The target is ScpB, a subunit of the SMC-Scp complex, from Planctomycetota.

Target sequence: MENKSPDEVKRIVEALLFAVQEPISVRKINEIIDGTDTKGIRDVIQQLREEYDTHDRVFQIEEIANGFQLLSRPEYHEWISKIRKKSSENKLSQPALETLSIIAYKQPIIRAEIEAIRGVQSGQMIRTLIEKGLVKITGRDEVLGRPLLYGTTTKFLDHFGLKSIKDLPKVEDLEMP

Starting minibinder sequence: MTEEELARRVRRWVRENPPERLRKTGRRNSFGNSPAERLELLEELVLAYARLENRRAEEAARR

Modelled complex:
Amino acid sequence: MENKSPDEVKRIVEALLFAVQEPISVRKINEIIDGTDTKGIRDVIQQLREEYDTHDRVFQIEEIANGFQLLSRPEYHEWISKIRKKSSENKLSQPALETLSIIAYKQPIIRAEIEAIRGVQSGQMIRTLIEKGLVKITGRDEVLGRPLLYGTTTKFLDHFGLKSIKDLPKVEDLEMP
Amino acid sequence: MTEEELARRVRRWVRENPPERLRKTGRRNSFGNSPAERLELLEELVLAYARLENRRAEEAARR
């Protein structure tokens, strides 16, 4: 019935950003909060960003993969990284990385084409990448058999720090002497 | 091109052209990776694809 005040929306948005472990879109925030709109949510996000800068906070709201996420500032990485030694534990195997690269650069793509490029069966690698949330089924090809099409996810973008799939470095740019 | 030279070129290119978001954030993502770690992961992804393309180009040249 009544709209929420901007300050009330601001506090709720801050709580949501604190609680999520992945970027959250303005659309999703609007589905959660009654009595506001997307412009109001964007306005309070900007207000929060200004407050964090003004009060010299160790974190900031950043836009990532069509959403927003509360992130620590880079100068504290030295200490934060010591909480966990996780970088080696999050590595993809070379076969999985190879499969993922094909999907990233050639999506939408069917399994048979992935296998032709790799020269080996890739069904298990594709399943592993789907389980990790890096690959998704995007539809079916309109050729005989109607095979599944694969593509990358928003988690893929977050994993590699990309704003969109268009930000992938183009391999042909490496051929300069 | 040798694999060592290809790897060197890929790493140099990616580091010279980092995605804007990896230059500005220090917090770990949902996979527990810092911006520096994500840049390394991106280098490895690009290199994996570049190796495939290099191998296929060499095979095509032999035909």
């Amino acid at each position: 019935m009544e709209n929420k005040s901007p300050d009330e929306v601001k506090r709720i948005v801050e709580a949501l950003l604190f609680a999520v472990q992945e970027p959250i879109s303005v659309r999703k925030i609007n589905e959660i909060i009654d009595g506001t709109d997307t412009k109001g949510i964007r306005d309070v996000i900007q207000q929060l960003r200004e407050e964090y800068d003004t009060h010299d906070r160790v974190f900031q709201i950043e836009e990532i993969a069509n959403g927003f996420q509360l992130l620590s500032r880079p100068e504290y990485h030295e200490w934060i990284s010591k909480i966990r030694k996780k970088s080696s534990e999050n590595k993809l195997s070379q076969p999985a990385l190879e499969t993922l690269s094909i999907i990233a650069y050639k999506q939408p793509i069917i399994r048979a084409e992935i296998e032709a490029i790799r020269g080996v069966q890739s069904g298990q690698m594709i399943r592993t990448l789907i389980e990790k949330g890096l690959v998704k089924i995007t539809g079916r090809d309109e050729v005989l058999g109607r095979p599944l099409l694969y593509g990358t996810t928003t988690k893929f973008l977050d994993h590699f720090g990309l704003k969109s799939i268009k930000d992938l470095p183009k391999v042909e740019d490496l051929e300069m002497p | 091109m040798t694999e060592e030279e290809l790897a060197r070129r890929v790493r140099r290119w990616v580091r010279e052209n980092p995605p804007e978001r990896l230059r500005k954030t220090g917090r770990r993502n949902s996979f527990g990776n810092s911006p520096a770690e994500r840049l390394e992961l991106l280098e490895e992804l690009v290199l994996a694809y570049a190796r495939l393309e290099n191998r296929r180009a060499e095979e095509a040249a032999r035909r």

All structures and binding effects here are model predictions, and experiments might show otherwise.

Swapped into the starting design, W13H+F31D+Y49F is predicted to boost binding. Binder H13 keeps the tryptophan's contacts with target D173 and L174 but gives up P169. D31 trades contacts with target N90 and K155 for hydrogen bonds to R84 and H159, despite lying near the like-charged D158. F49 retains the tyrosine's contacts with target S101, I102, Y105, K106 and V171, suggesting that the hydroxyl is dispensable. No single mutation can be credited, and all three enter the baseline.

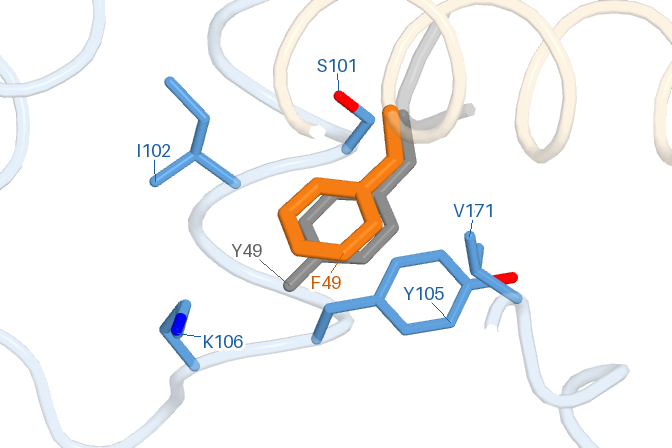
Y49F beside target S101, I102, Y105, K106 and V171, with the old side chain gray, the new one orange and target residues blue. Only one of the repeated predictions is pictured each time, with dashes for its possible hydrogen bonds; the text goes by what most predictions agree on, which may be fewer bonds.

As far as predicted binding goes, L42Y+A48N+A50H is detrimental. Binder Y42 still meets target F160 and L162 but loses P169, and N48 only grazes L97, against which the alanine rested. H50 gains hydrogen bonds to target Y105 and the P169 backbone, yet the binder changes position. Larger, more polar residues may fit this face of helix 3 poorly. The baseline is kept.

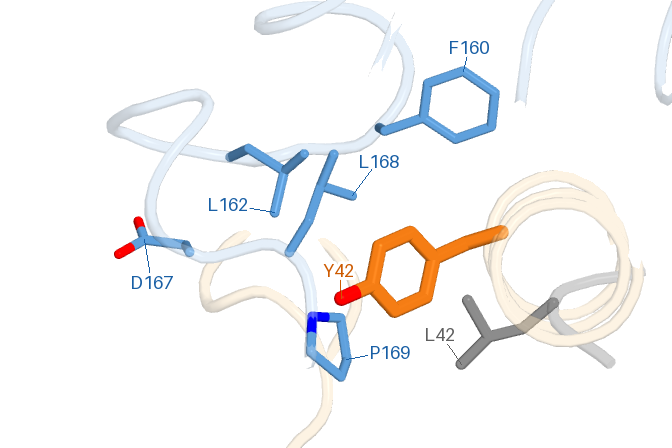
L42Y with target F160, L162 and P169.

R21Q+L42A+L45V yields a binder expected to grip the target less firmly than the baseline. Binder Q21 moves its hydrogen bond from the backbone of target L162 to that of E63. In helix 3, A42 loses target L162 and P169, while V45 loses L97, L100 and F156. Shortening both leucines probably leaves the hydrophobic surface underfilled, and the variant is dropped.

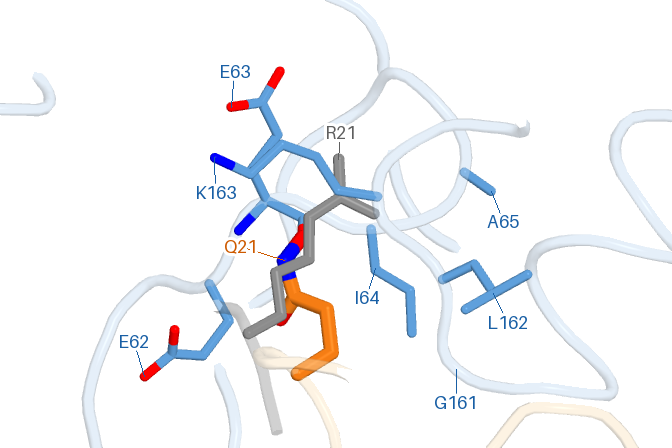
R21Q with target E63, G161, L162 and K163.

Adding R9K+A48I+R55M should leave binding about the same. Binder K9 loses the arginine's hydrogen bond to the target L174 backbone, and M55 gives up a salt bridge with target E98. I48 extends the alanine's contact with target L97 to E98. Either the extra packing offsets the polar losses or none matters much. The baseline is unchanged.

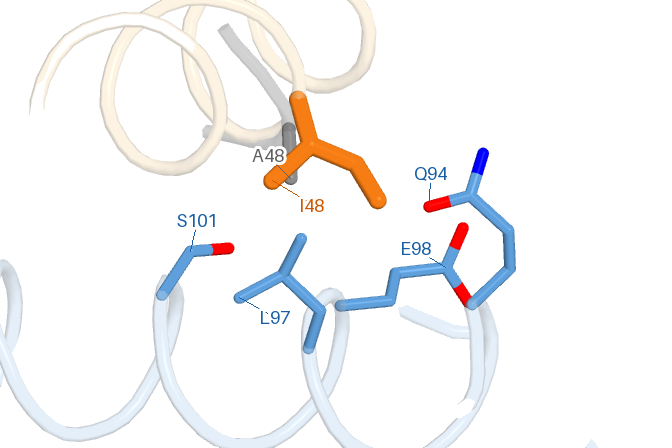
A48I with target Q94, L97, E98 and S101.

Introduced into the binder, R8A+H13F+R21G gives a predicted affinity that is roughly conserved. Binder position 8 makes no lasting contact with either side chain, and F13 adds target P169 to D173 and L174. G21 loses the arginine's contacts with target L162 and K163, so that arginine seems nonessential. These mutations are not carried forward.

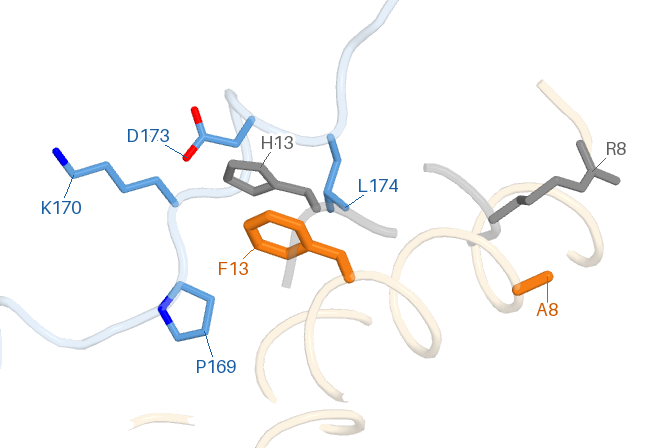
H13F and R8A, with target P169, K170, D173 and L174.

Introducing R9Q+L45H+L52M sharply lowers the computed affinity. Binder H45 loses target L97 and places a polar ring against L100, F156 and F160, a plausible source of the penalty. M52 leaves target E98 and I102 for I117, while Q9 shifts its hydrogen bond from the L174 backbone to that of E175. The baseline keeps both leucines.

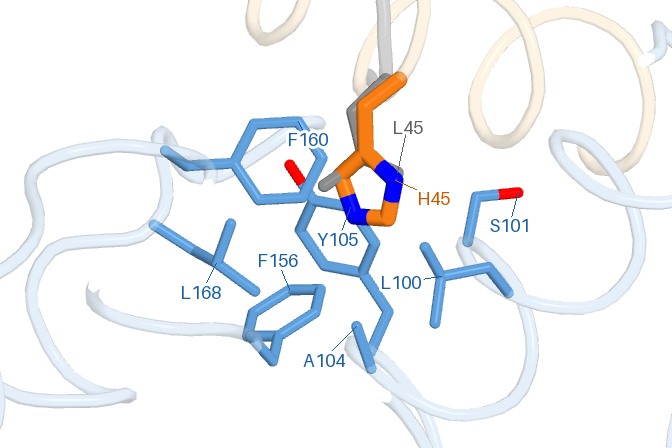
L45H with target L100, S101, F156 and F160.

Swapped into the baseline, N29V+D31E+V46Y impairs modelled binding. In the binder's loop, V29 cannot make the asparagine's hydrogen bonds to target D158, and E31 keeps the bond to R84 but loses H159. Y46 reaches beyond target P169 to K170, V171 and L174, but binder R38 and L42 lose target H159 and F160, respectively. The broader tyrosine contact apparently does not compensate, and the baseline stands.

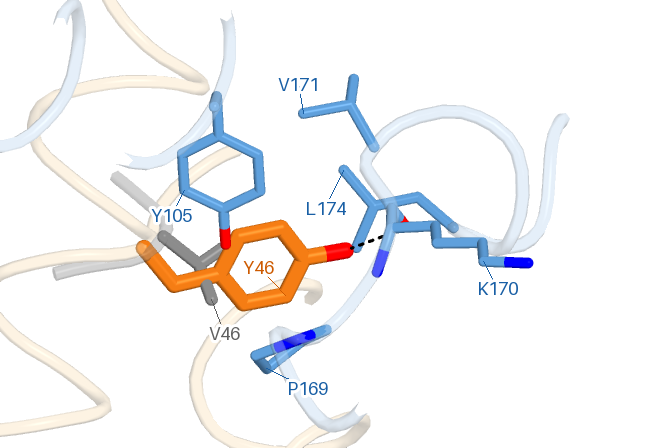
V46Y with target P169, K170, V171 and L174.

For predicted binding, N29R+D31A+E44K is strongly detrimental. Binder R29 and A31 both disengage, removing their hydrogen bonds to target D158, R84 and H159, and K44 loses a marginal contact with L97. The binder settles differently, with its L45 no longer meeting target L97. The loop's short polar residues may help hold it in register, although the added positive charge could also contribute. The variant is discarded.

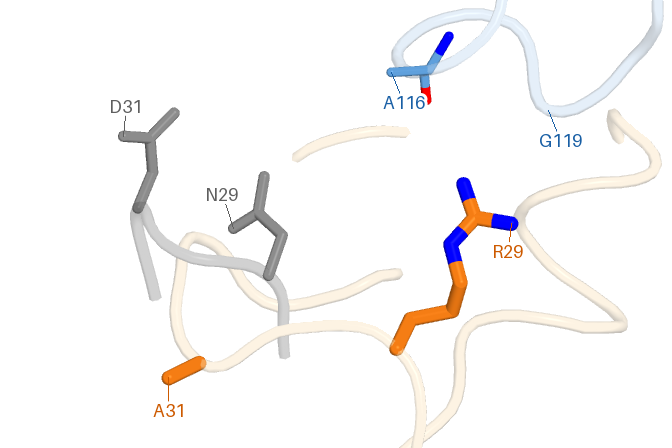
N29R and D31A with target A116 and G119, the old binder overlaid on the new pose.

R28N+N29T+L45V yields a binder predicted to hold the target far less firmly. Binder N28 loses the arginine's contacts with target H77 and I80, and T29 exchanges its bonds to D158 for a backbone hydrogen bond with R84. V45 again falls short of target L97, L100 and F156. Both the loop and the hydrophobic contact are disturbed, so the cost cannot be apportioned. The baseline is retained.

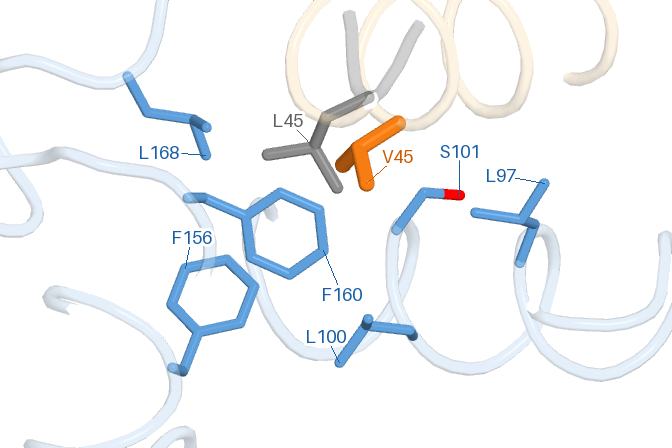
L45V with target L97, L100, S101, F156 and F160.

Adding R8E+R21E+R38M should make binding tighter. Binder E21 loses the hydrogen bond to the target L162 backbone but stays against K163, where an acid may suit better than a base. M38 contacts target F160 instead of H159, plausibly extending the hydrophobic contact, and E8 has no stable partner. In the loop, binder N29 and S30 gain hydrogen bonds to target H159 and D158, respectively, and D31 no longer sits close to D158. The three mutations join the baseline together.

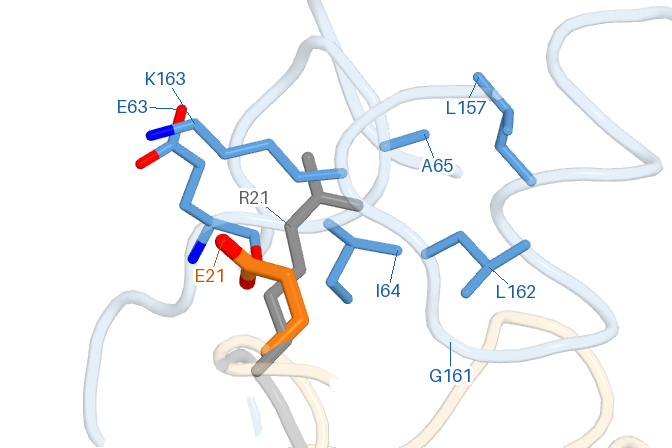
R21E with target G161, L162 and K163.

Introduced into the binder, V10L+E37L+R51Q gives a compromised affinity in the model. Binder L10 meets target L174 as the valine did, position 37 stays out of contact, and Q51 loses only a glancing contact with Q94. These local changes explain little, though binder N29 also loses its hydrogen bond to the target H159 backbone. The variant is set aside.

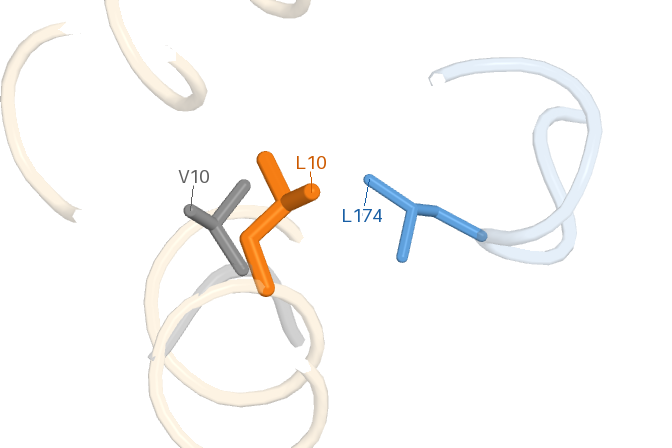
V10L with target L174, the old binder overlaid on the new pose.

Introducing R27K+N33E+N54L raises the predicted affinity. Binder K27 gives up the arginine's contact with target I64, E33 only brushes R84 and H159, and position 54 remains away from the target. Binder L6 gains a contact with target M176. The contacts do not readily explain the gain, although leucine may favor helix 3 more than asparagine does. This variant becomes the baseline.

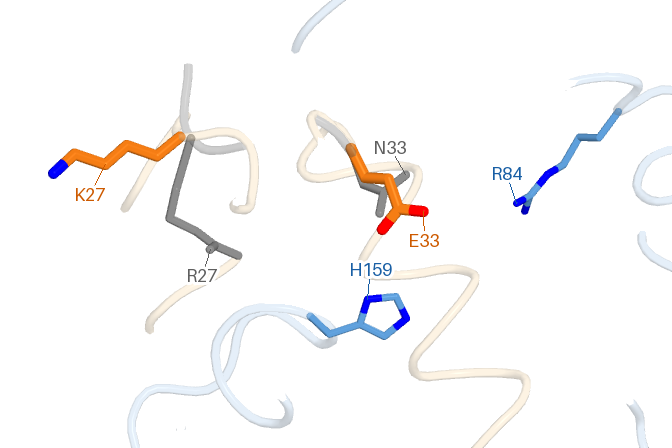
R27K and N33E with target R84 and H159, the old binder overlaid on the new pose.

Swapped into the baseline, K24E+D31N+M38R is predicted to impair binding. Binder E24 loses a backbone hydrogen bond with target N66. N31 gains one with target R84, whereas D31 now only skims K155 and H159. Restoring arginine at binder position 38 trades packing against target F160 for a hydrogen bond to the D158 backbone. This fits a preference for methionine there without isolating it, and the baseline is kept.

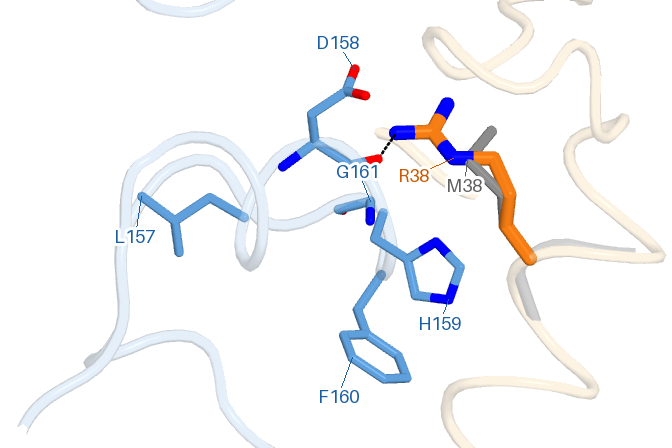
M38R with target D158, H159 and F160, the old binder overlaid on the new pose.

In terms of computed binding, L6R+R23E+E44K is detrimental. Binder R6 preserves the contact with target M176, but E23 loses backbone-to-backbone hydrogen bonds with A65 and N66. Because those bonds involve no side chain, a local displacement is the likely cause. K44 loses the hydrogen bond that the glutamate makes to target H77 in this baseline, and binder V14 separates from target P169. None of the mutations is adopted.

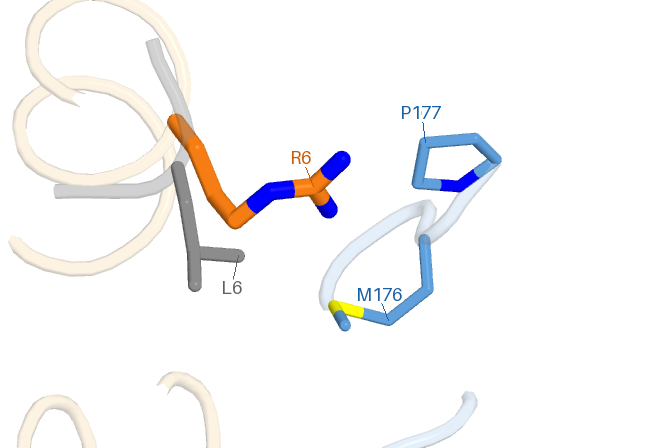
L6R with target M176 and P177.

E8A+K24E+L41R yields a binder expected to grip about as firmly as the baseline. Binder A8 removes a like-charge pairing with target E75, and E24 again loses the bond to N66, so that loss can apparently be tolerated or offset. R41 keeps the leucine's packing against target H159 and F160 and adds hydrogen bonds to H159. Arginine's long aliphatic stem may stand in for leucine here. The baseline does not change.

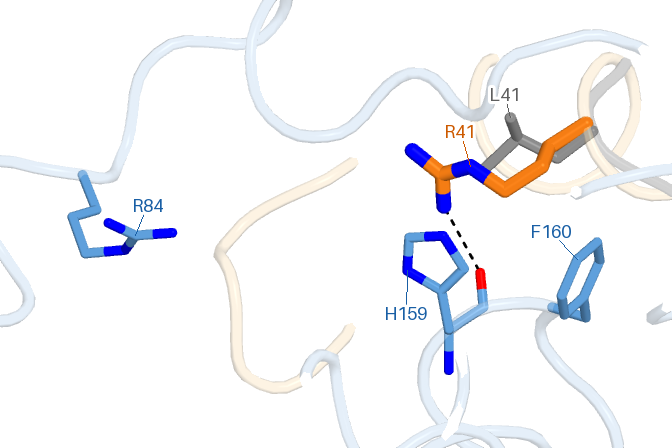
L41R with target R84, H159 and F160.

Adding K24I+R28W+D31N should make binding weaker. Binder I24 loses the backbone bond with target N66, while N31 gains a hydrogen bond to H159. W28 lies against target P74 and H77 but forfeits the salt bridge that R28 now makes with target E22. The aromatic contact may be a poor exchange for that charge pair, though D31N also appeared in an earlier unfavorable variant. The baseline stays.

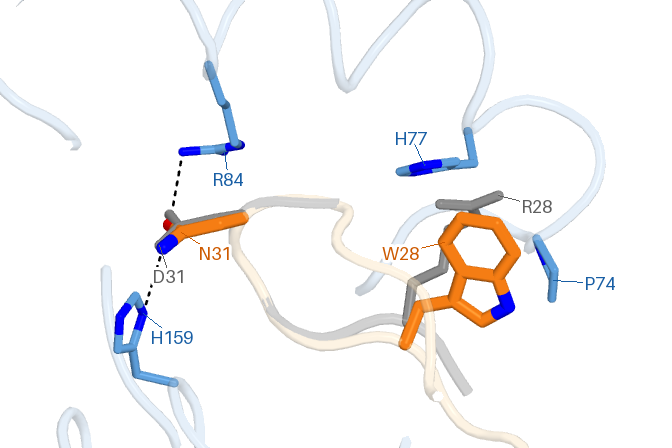
R28W and D31N with target P74, H77, R84 and H159, the old binder overlaid on the new pose.

Introduced into the binder, H13Y+P18Y+L52E gives a lower predicted affinity. Binder Y13 adds contact with target P169 and hydrogen bonds to D173 and the K170 backbone. Y18 only grazes target F160 and G161, and the neighboring binder P19 loses target L162. E52 gives up the leucine's packing against target E98 and I102, perhaps because an acid suits neither. These losses seem to outweigh the gains, and the variant is dropped.

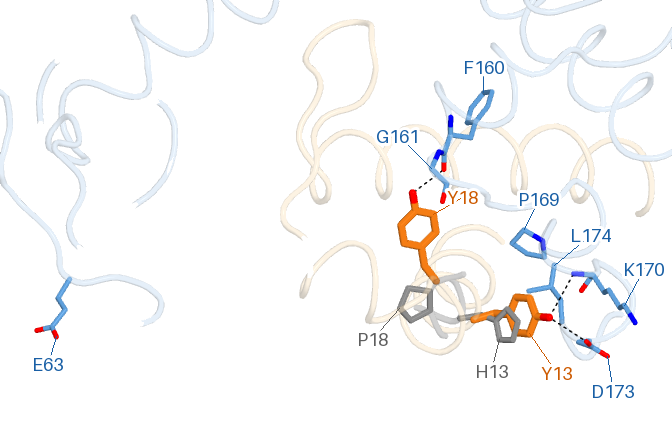
H13Y and P18Y with target F160, G161, P169, K170 and D173.

Introducing E8N+H13F+N29Y greatly lowers the modelled affinity. Binder N8 removes the like-charge pairing with target E75, and F13 adds P169, as it did in an earlier neutral variant. Y29 abandons target D158 and H159, binder S30 loses its hydrogen bonds to target D158, and the binder shifts on the target. Disruption of the loop is the likeliest cause, and the baseline is retained.

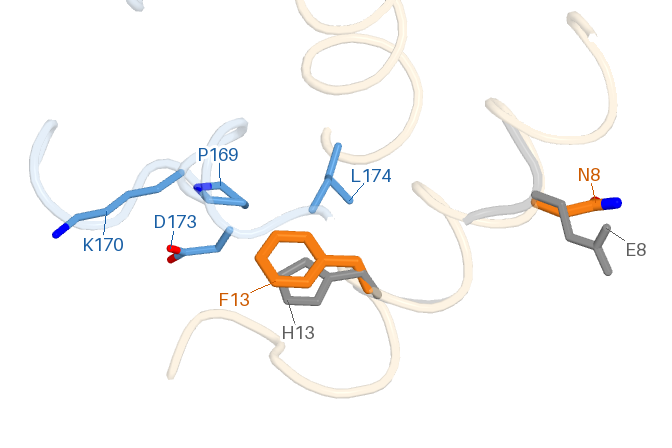
H13F and E8N with target P169, K170, D173 and L174, the old binder overlaid on the new pose.

The best design overall carries R8E+W13H+R21E+R27K+F31D+N33E+R38M+Y49F+N54L. It is predicted to bind far better than the starting design, and its interface is modelled with confidence.

Final sequence: MTEEELAERVRRHVRENPPEELRKTGKRNSDGESPAEMLELLEELVLAFARLELRRAEEAARR

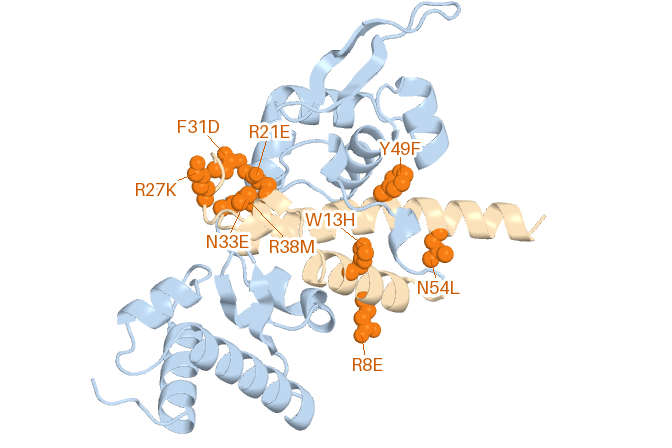
The final complex, with the target pale blue, the binder pale orange and side chains that differ from the start as orange spheres.

The predictions favor a hydrophobic face on binder helix 3. L45 fills the target surface formed by L97, L100, S101, F156 and F160, with binder M38, L41 and L42 continuing along F160. Binder F49 lies against target I102, Y105 and V171, and binder L52 against E98 and I102. Every variant replacing leucine 42, 45 or 52 fares worse, whereas arginine at 41 and isoleucine at 48 appear tolerated. Binder helix 1 covers the target's C-terminal region through L6, V10, H13 and V14, and extra aromatic contact at 13 brings no evident gain.

The predictions also favor short polar residues in the binder's loop, with N29 and S30 hydrogen bonding to target H159 and D158. Every variant replacing N29 or D31 fares worse, although D31 ends with little direct contact. Binder R28 pairs with target E22, binder E44 bonds to target H77, and the backbone of binder residues 22 to 24 meets target A65 and N66. Since mutations always come in groups, these preferences are inferences. They argue against shortening the central leucines or making them polar, and against giving up the loop's hydrogen bonds for bulk.